# Reading an antibody interface with IscX, mutant by mutant

The target was the Fe-S assembly protein IscX from Planctomycetota, possibly a single domain of it: MTDTFHWLDVQRIAEELNDTHPDLDPLHVNFVDLKNMVMNLEGFEEQPGHPVNERILEAIQQHWIEERDG

The starting antibody Fv, numbered sequentially along each chain, was: VH: QVQLQQWGAGLLKPSETLSLTCAVYGGSISNDKLSWIRQPPGKGLEWIGEIYGSGNTSYNPSLKSRVTMSVDTSKNQFSLKVSSVTAADTAVYFCARTNLDDAEDTVWGKGTTVTVSS VL: QSVLTQPPSASGTPGQRVSISCSGSSSNIGSFAVWWYQQLPGTAPKLLIFHNKRRPSGVPDRFSGSKSGTSASLAISGLRSEDEADYYCAAIDRDGSVWVFGTGTKVTVL

Backbone model:
């Protein structure tokens, strides 16, 4: 069984996004698409009581940009 | 092009409530991060807080007990209240807006001078 | 409570390179991107650099940003008289999930 992660695991999500979408500039991915991309990651599972919001998506974007820019 | 206009009472007595409003023109605020920042005379910038179009908020911990922000997406406006003001709240107050889908699209208002008299 | 520390002033003559440091901690600059703002005298701040080193459209490439560990730096190459302003760094701080600004640096063009 592979490990799982959820909305609050923003660094893990950013690493997975960077690995699976090497051709995208994270700055230009809108939040609707970002949310959908995260929900399609292998191993991602939403947890009760941890809904997504703008602050979480903003944190994911910041970590993804940092991961891309190295 | 997005523009911000801000207004509110600029002269207050100690213990009164500061109330400022910022209107956004040229784009909907429903997908924005909306902020208030202040600058005391001759001093640096201090972040007061931010509110998203959804109503979700985050406040500076040192001000949190006295600060309330709100957003009205139907009027394309957001507001700041700071209760129980003192001379330490004298500053220029700026509103700012960042588009969540394009963070380089960050615009600041021109500022409102607030003076708390003695 | 946490603040980003900047030198209070920096100066140079036209054409020189000026660097402004911004010192933080692992909970802010060490974990989150650094943003830089330029404030010309009597005006509101303007976004100059975001996400450590990216420039908004319309900002000249003589402005550059960098980050290493818990410190960041803004460099202004080819200094011009219109660069005389106050410069502020900013970052999110994980302790309290808030934005913190740097103490500010006044750049003077001699």
């Amino acid at each position: 069984m592979t490990d799982t992660f959820h909305w609050l695991d923003v660094q893990r999500i950013a690493e997975e996004l960077n690995d699976t979408h090497p051709d995208l500039d994270p700055l230009h991915v809108n939040f609707v698409d970002l949310k959908n991309m995260v929900m399609n990651l292998e191993g991602f599972e939403e947890q009760p009581g941890h809904p997504v919001n703008e602050r979480i998506l903003e944190a994911i974007q910041q970590h993804w940009i940092e991961e891309r820019d190295g | 092009q997005v523009q911000l206009q801000q207004w509110g009472a600029g002269l207050l007595k100690p213990s009164e409530t500061l109330s400022l409003t910022c209107a956004v023109y040229g784009g909907s605020i429903s997908n924005d991060k909306l902020s208030w920042i202040r600058q005391p005379p001759g001093k640096g910038l201090e972040w007061i807080g931010e509110i998203y179009g959804s109503g979700n908020t985050s406040y500076n911990p040192s001000l949190k007990s006295r600060v309330t922000m709100s957003v009205d997406t139907s009027k394309n406006q957001f507001s700041l209240k700071v209760s129980s003001v003192t001379a330490a709240d004298t500053a220029v107050y700026f509103c700012a807006r960042t588009n969540l889908d394009d963070a380089e699209d960050t615009v600041w208002g021109k500022g409102t001078t607030v003076t708390v008299s003695s | 409570q946490s603040v980003l520390t900047q030198p209070p002033s920096a100066s140079g003559t036209p054409g020189q390179r000026v660097s402004i440091s911004c010192s933080g901690s692992s909970s802010n600059i060490g974990s989150f991107a650094v943003w830089w703002y330029q404030q010309l005298p009597g005006t509101a701040p303007k976004l100059l650099i975001f996400h450590n080193k990216r420039r908004p459209s319309g900002v000249p490439d003589r402005f550059s940003g960098s980050k290493s560990g818990t410190s960041a730096s803004l460099a202004i190459s080819g200094l011009r008289s219109e660069d005389e302003a106050d410069y502020y760094c900013a970052a999110i701080d994980r302790d309290g999930s808030v934005w913190v600004f740097g103490t500010g640096t006044k750049v003077t063009v001699l």

All structures and binding effects here were computed, and none should be taken as an experimental result.

## Around target Leu27 and the helical face

The first mutant put valine in place of heavy-chain Ala103, which grazed target Leu27. This left a predicted binder of about equal strength. Valine only brushed target Leu27 and Gln61, probably burying too little surface to matter, and was not kept.

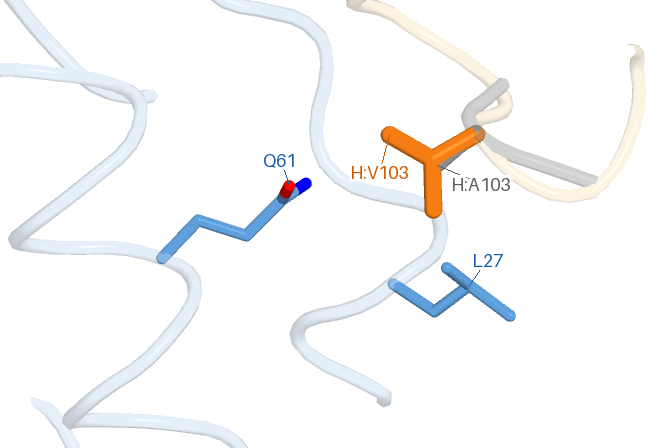
Valine (orange) in place of heavy-chain Ala103 (gray), with target Leu27 and Gln61 (blue). In every panel, a dashed line is a polar contact in that particular model; the discussion ignores those that don't recur across predictions.

Next came arginine in place of heavy-chain Ser58, which skimmed target Arg55, with tryptophan and glutamine in place of light-chain Phe32 and Asn52, which respectively lay against target His63 and hydrogen-bonded to Glu66. The computed verdict on binding was strongly unfavorable. No reliable pose emerged, though the larger side chains may have crowded the interface.

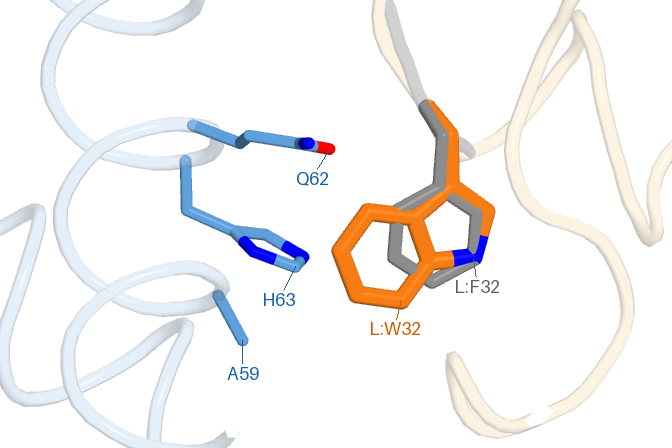
Tryptophan in place of light-chain Phe32, overlaid on the earlier pose beside target Ala59, Gln62 and His63.

Tryptophan then went in place of light-chain Phe50, a framework residue resting on target Leu27. With this lone replacement, predicted binding fell sharply. The antibody could not be placed with confidence; perhaps the space beside target Leu27 could not hold a double ring.

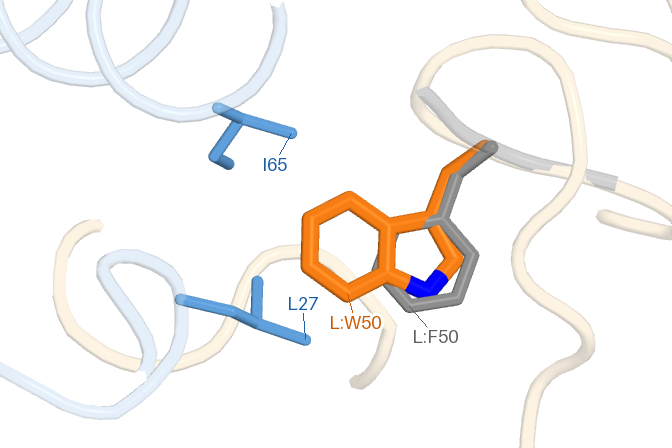
Tryptophan in place of light-chain Phe50, overlaid on the earlier pose beside target Leu27 and Ile65.

Another mutant put arginine and glutamine in place of heavy-chain Lys33 and Glu50, salt-bridged to target Glu58 and Arg55 respectively. It also had tyrosine in place of heavy-chain Asp101, which touched target Asn30 and the Phe31 backbone, and asparagine in place of light-chain Ser31, near target His63. The modelled effect on binding was roughly nil, and the starting design stayed. Arginine preserved its salt bridge and tyrosine added packing on target Phe31, but glutamine lost contact and light-chain Asn52 lost its hydrogen bond. Gains and losses plausibly cancelled.

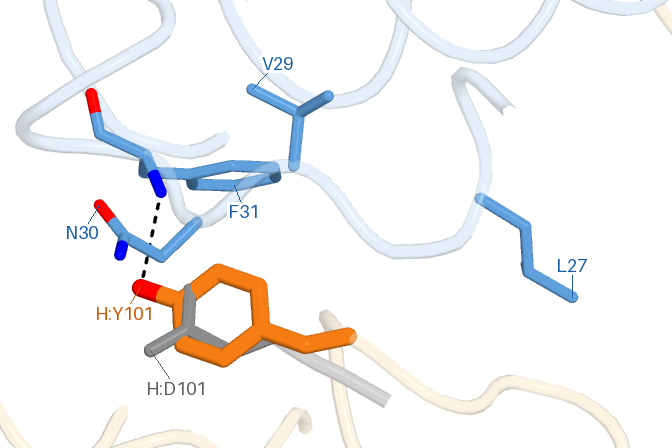
Tyrosine in place of heavy-chain Asp101, with target Leu27, Val29, Asn30 and Phe31.

## The edge near target Ile65 and Asp69

Asparagine in place of heavy-chain Lys33, the partner of target Glu58, came with tyrosine in place of heavy-chain Ser58, near target Arg55. Glutamates also replaced light-chain His51, against target Gln62 and Ile65, and light-chain Lys53, against target Asp69. Applied to the best design so far, the set strongly disfavored predicted binding. There was no trustworthy pose, but making the binder more negative opposite acidic residues was a likely cost.

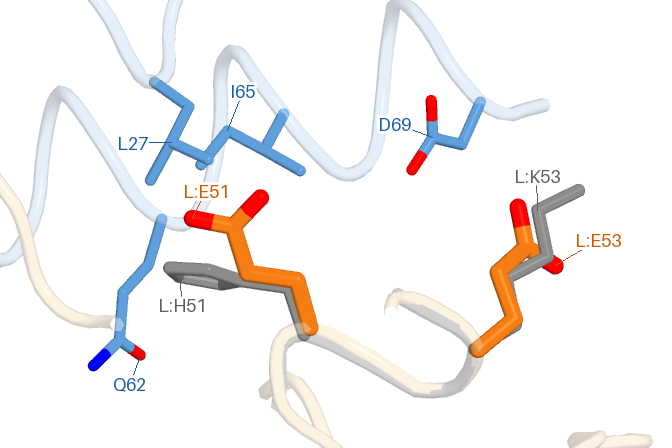
Glutamates in place of light-chain His51 and Lys53, overlaid on the earlier pose beside target Gln62, Ile65 and Asp69.

Tyrosine was tried in place of light-chain Arg54, which leaned on target Leu27 and formed salt bridges with Asp25 and Asp69. It made a much stronger predicted binder and was carried forward. The ring lay against target Leu27 and Ile65 and hydrogen-bonded to Asp69, while light-chain Lys53 picked up the salt bridge to that aspartate. An aromatic ring probably suited this hydrophobic patch better than a flexible, charged chain.

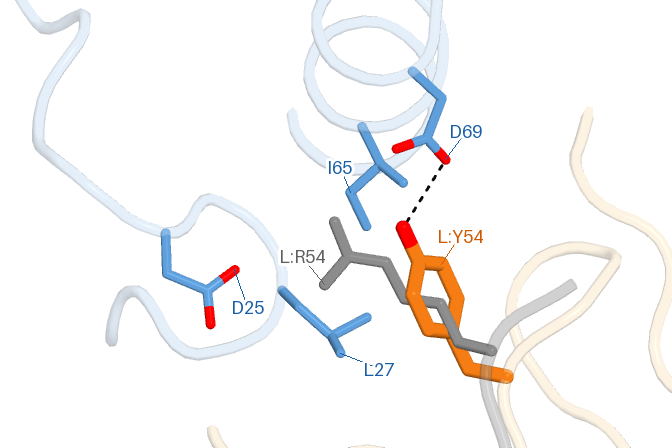
Tyrosine in place of light-chain Arg54, with target Asp25, Leu27, Ile65 and Asp69.

## Along the target helix and across to Phe31

Lysine went in place of heavy-chain Ser54, hydrogen-bonded to target Glu54. Alongside it, tyrosine replaced light-chain Phe32, now against target Ala59, and leucine replaced light-chain Ile92, which brushed target Arg55, Glu58 and Gln62. The binding prediction came back unfavorable. Tyrosine added contact with target Gln62 and leucine barely reached it, while lysine met target Glu54 without a hydrogen bond. Losing that bond, and backbone bonds to target His63 and Arg55, may have outweighed the extra packing.

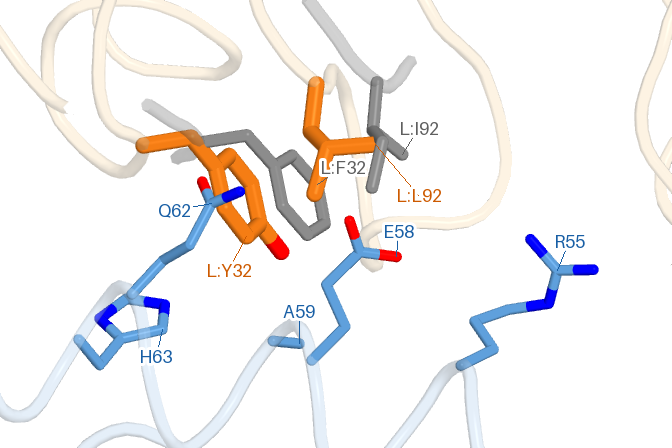
Tyrosine and leucine in place of light-chain Phe32 and Ile92, with target Arg55, Ala59 and Gln62.

The next mutant had asparagine in place of heavy-chain Tyr52, which touched target Glu54 and hydrogen-bonded to Glu58. It also returned arginine in place of light-chain Tyr54, on target Leu27 and Ile65, and put phenylalanine in place of the loosely engaged light-chain Ile92. Modelled binding dropped steeply. No dependable pose was found; undoing the helpful light-chain tyrosine presumably contributed.

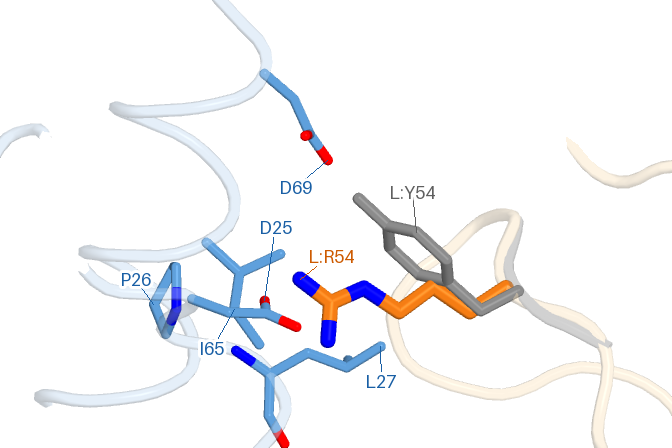
Arginine in place of light-chain Tyr54, overlaid on the earlier pose beside target Asp25, Leu27, Ile65 and Asp69.

Valine and lysine went in place of heavy-chain Leu100 and Asp101, both touching target Phe31, with leucines in place of light-chain Ala33 and His51, both touching target Gln62. The computed effect on binding was unfavorable. The pose shifted: valine left target Phe31, lysine bonded to the target Val29 backbone instead, and both leucines met target Gln62, though alanine's backbone bond was gone. Losing hold of target Phe31 was one plausible cause.

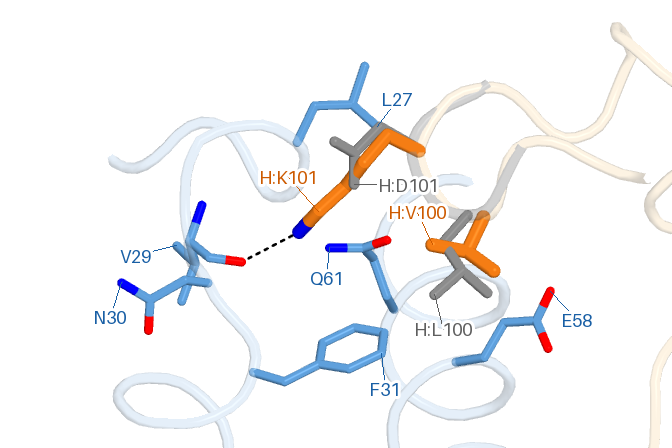
Valine and lysine in place of heavy-chain Leu100 and Asp101, with the old binder overlaid on the new pose near target Val29, Asn30 and Phe31.

Asparagine in place of heavy-chain Asp101, at target Asn30 and Phe31, was combined with glycine in place of light-chain Ala33, at target Gln62. Proline replaced heavy-chain Gly53 and glutamate replaced light-chain Asp93, neither in steady contact. Together they heavily disfavored predicted binding. With no credible pose, altered loop shape from the proline and glycine was only a guess.

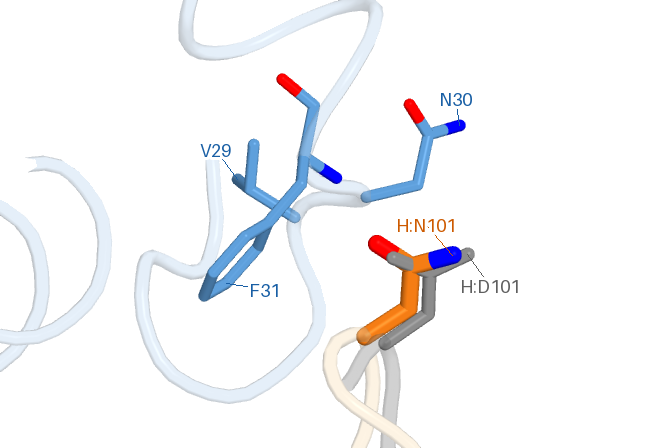
Asparagine in place of heavy-chain Asp101, overlaid on the earlier pose beside target Val29, Asn30 and Phe31.

Proline then went in place of heavy-chain Asn56, hydrogen-bonded to target Glu54, with arginine and alanine in place of light-chain Lys53 and Tyr54, both partners of target Asp69. This left a weaker predicted binder. Arginine kept the salt bridge, but proline traded the hydrogen bond for contact with target Asn53, and alanine scarcely reached target Leu27. The missing ring probably accounted for part of the loss.

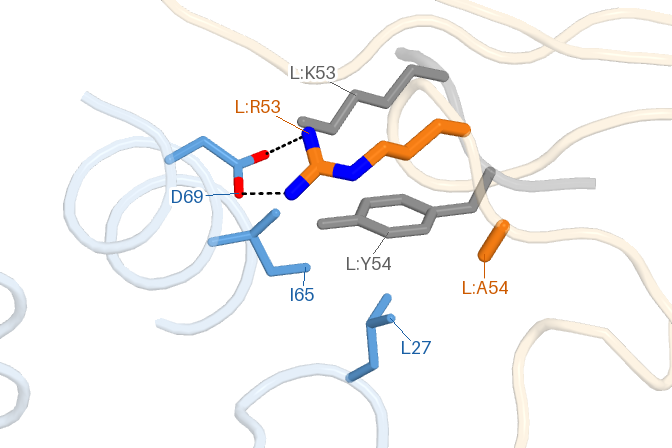
Arginine and alanine in place of light-chain Lys53 and Tyr54, with target Leu27, Ile65 and Asp69.

Methionine and threonine went in place of heavy-chain Ser58 and Leu100, near target Arg55 and against Phe31 respectively. Serine and isoleucine replaced light-chain Phe32 and Phe50, which rested on target Ala59 and Leu27. The call on predicted binding was strongly unfavorable. The pose was uncertain, but shrinking several hydrophobic side chains at once likely removed too much packing.

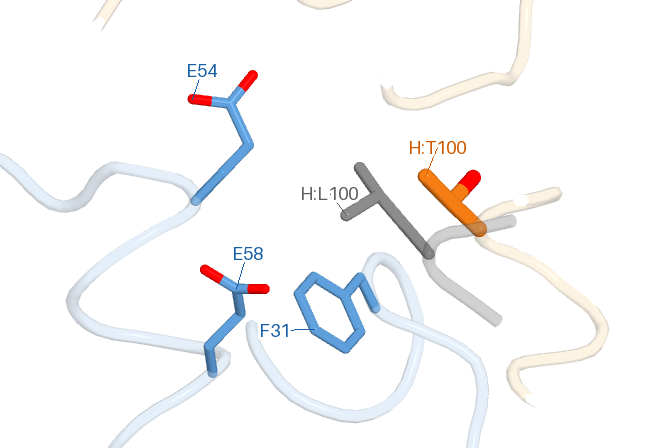
Threonine in place of heavy-chain Leu100, overlaid on the earlier pose beside target Phe31, Glu54 and Glu58.

## Target Arg55, Gln62 and the surrounding antibody loops

A light-chain mutant put proline in place of Phe32, phenylalanine in place of Tyr54, valine in place of Ile92 and glycine in place of Ser97. The old residues' target contacts included, respectively, Ala59, Leu27 and Asp69, a brush with Gln62, and a backbone bond to Arg55. Predicted binding stayed about flat, and the set was dropped. Proline met target Gln62 and His63, valine grazed Arg55, and glycine kept the backbone bond. Phenylalanine still covered target Leu27, suggesting that the ring mattered more than tyrosine's hydroxyl.

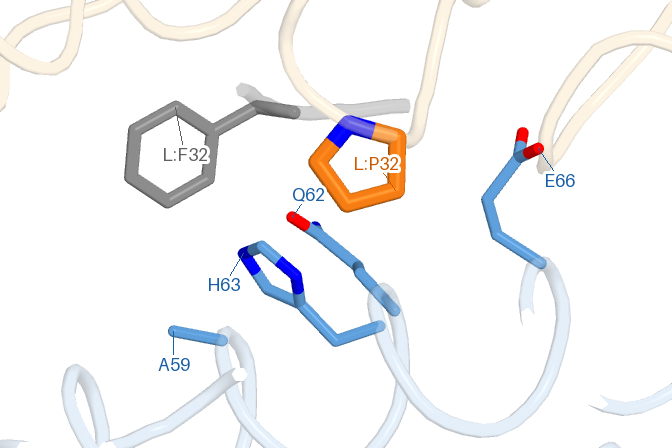
Proline in place of light-chain Phe32, with target Ala59, Gln62, His63 and Glu66.

Aspartate, valine and threonine went in place of light-chain Ile92, Ser97 and Val98, all bordering target Arg55, the serine through a backbone bond. The modelled effect on binding was favorable, making this the best design so far. Aspartate hydrogen-bonded to target Gln62, the other two only skimmed Arg55, and heavy-chain Tyr52 and Leu100 settled against target Glu58. A small polar residue may have suited these polar surroundings better than isoleucine, though no replacement was tested alone.

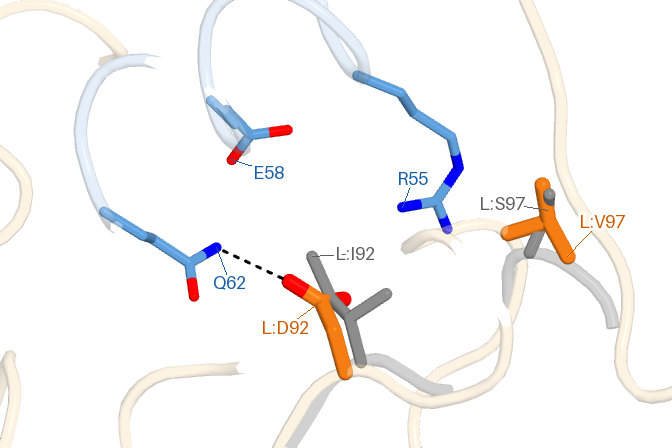
Aspartate and valine in place of light-chain Ile92 and Ser97, with target Arg55, Glu58 and Gln62.

Asparagines went in place of heavy-chain Ser58, near target Arg55, and heavy-chain Asp101, bonded to target Asn30 and Phe31. Histidine replaced light-chain Tyr54, on target Leu27 and Asp69, and glycine replaced light-chain Val97, near target Arg55. Applied to the best design so far, they were about neutral for predicted binding and were not kept. Histidine reproduced tyrosine's contacts and heavy-chain Asn101 retained the bond to the target Phe31 backbone, probably preserving what mattered.

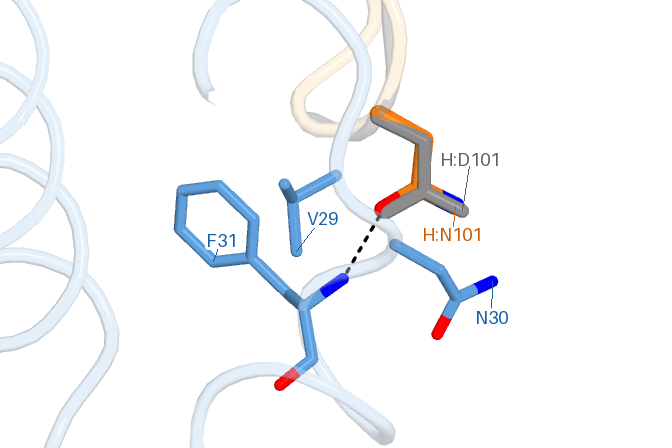
Asparagine in place of heavy-chain Asp101, with target Val29, Asn30 and Phe31.

Glycine was tried alone in place of heavy-chain Asn31, which had no stable target contact. It left an about equally good predicted binder and was set aside. Glycine made no lasting contact either, as might be expected outside the interface.

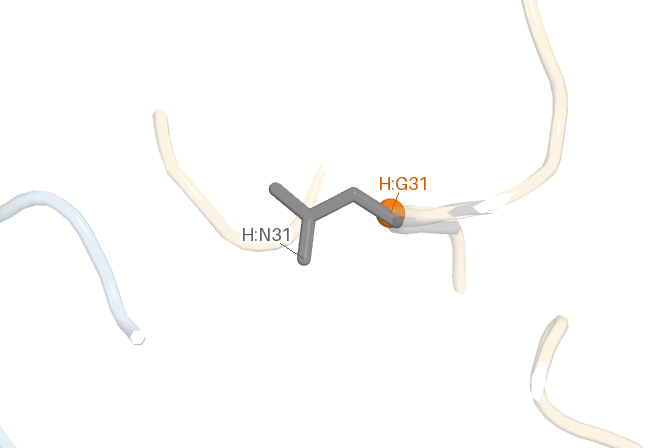
Glycine in place of heavy-chain Asn31, with no target residue close enough to draw.

The same glycine returned with phenylalanine in place of light-chain His51, which touched target Leu27, Gln62 and Ile65. Glutamate also replaced the noncontacting light-chain Asp93, and leucine replaced light-chain Gly96, near target Arg55. The computed verdict on binding was favorable, and all four were carried forward. Phenylalanine nestled against target Gln61, Gln62 and Ile65, leucine brushed target Leu8, Arg55, Ile56 and Ala59, and the others stayed out of contact. Added hydrophobic packing was a likely reason, though no single replacement could be credited.

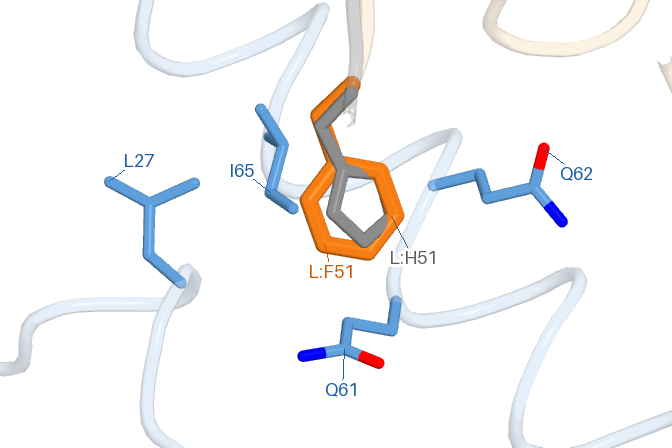
Phenylalanine in place of light-chain His51, with target Leu27, Gln61, Gln62 and Ile65.

Valine went in place of heavy-chain Leu100, against target Phe31, Glu54 and Glu58, and alanine in place of heavy-chain Glu104, hydrogen-bonded to target His28. Asparagine replaced light-chain Phe32, on target Ala59 and Gln62, and threonine replaced the lightly engaged light-chain Leu96. Predicted binding went far down. Valine held only target Phe31, asparagine merely grazed the helix, and alanine and threonine lost contact, suggesting that the shorter side chains loosened both chains' grip.

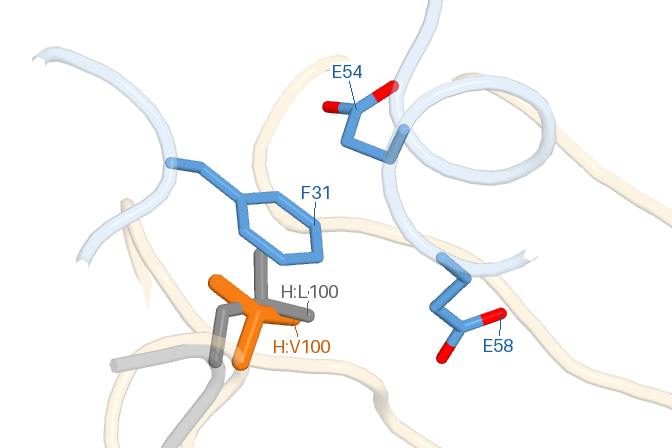
Valine in place of heavy-chain Leu100, with target Phe31, Glu54 and Glu58.

## The whole interface

The best design overall carried heavy-chain Gly31 and light-chain Phe51, Tyr54, Asp92, Glu93, Leu96, Val97 and Thr98. Its interface was confidently modelled, and it was predicted to bind far better than the start.

Its sequence was: VH: QVQLQQWGAGLLKPSETLSLTCAVYGGSISGDKLSWIRQPPGKGLEWIGEIYGSGNTSYNPSLKSRVTMSVDTSKNQFSLKVSSVTAADTAVYFCARTNLDDAEDTVWGKGTTVTVSS VL: QSVLTQPPSASGTPGQRVSISCSGSSSNIGSFAVWWYQQLPGTAPKLLIFFNKYRPSGVPDRFSGSKSGTSASLAISGLRSEDEADYYCAADERDLVTWVFGTGTKVTVL

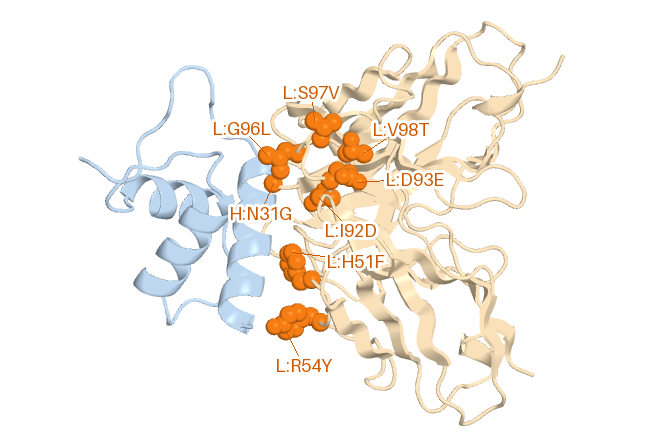
The final complex, with the target pale blue, the binder pale orange and side chains differing from the start as orange spheres.

The predictions favored aromatic rings over target Leu27 and Ile65. The clearest case was tyrosine at light-chain 54, where phenylalanine and histidine were tolerated in combinations, flanked by phenylalanines at light-chain 50 and 51. At target Phe31, they favored leucine at heavy-chain 100 and a residue at heavy-chain 101 able to hydrogen-bond to the target backbone.

Along the helix, the favored design supplied polar partners. Heavy-chain Lys33 and Tyr52 met target Glu58, heavy-chain Ser54 and Asn56 met target Glu54, and heavy-chain Glu50 and light-chain Asp92 paired with target Arg55. Light-chain Lys67 and Lys53 answered target Glu66 and Asp69.

The predictions argued against tryptophan at light-chain 50 and arginine at light-chain 54. Less certainly, since these replacements came in groups, they also disfavored trimming the hydrophobic contacts or placing acidic side chains near target Asp69.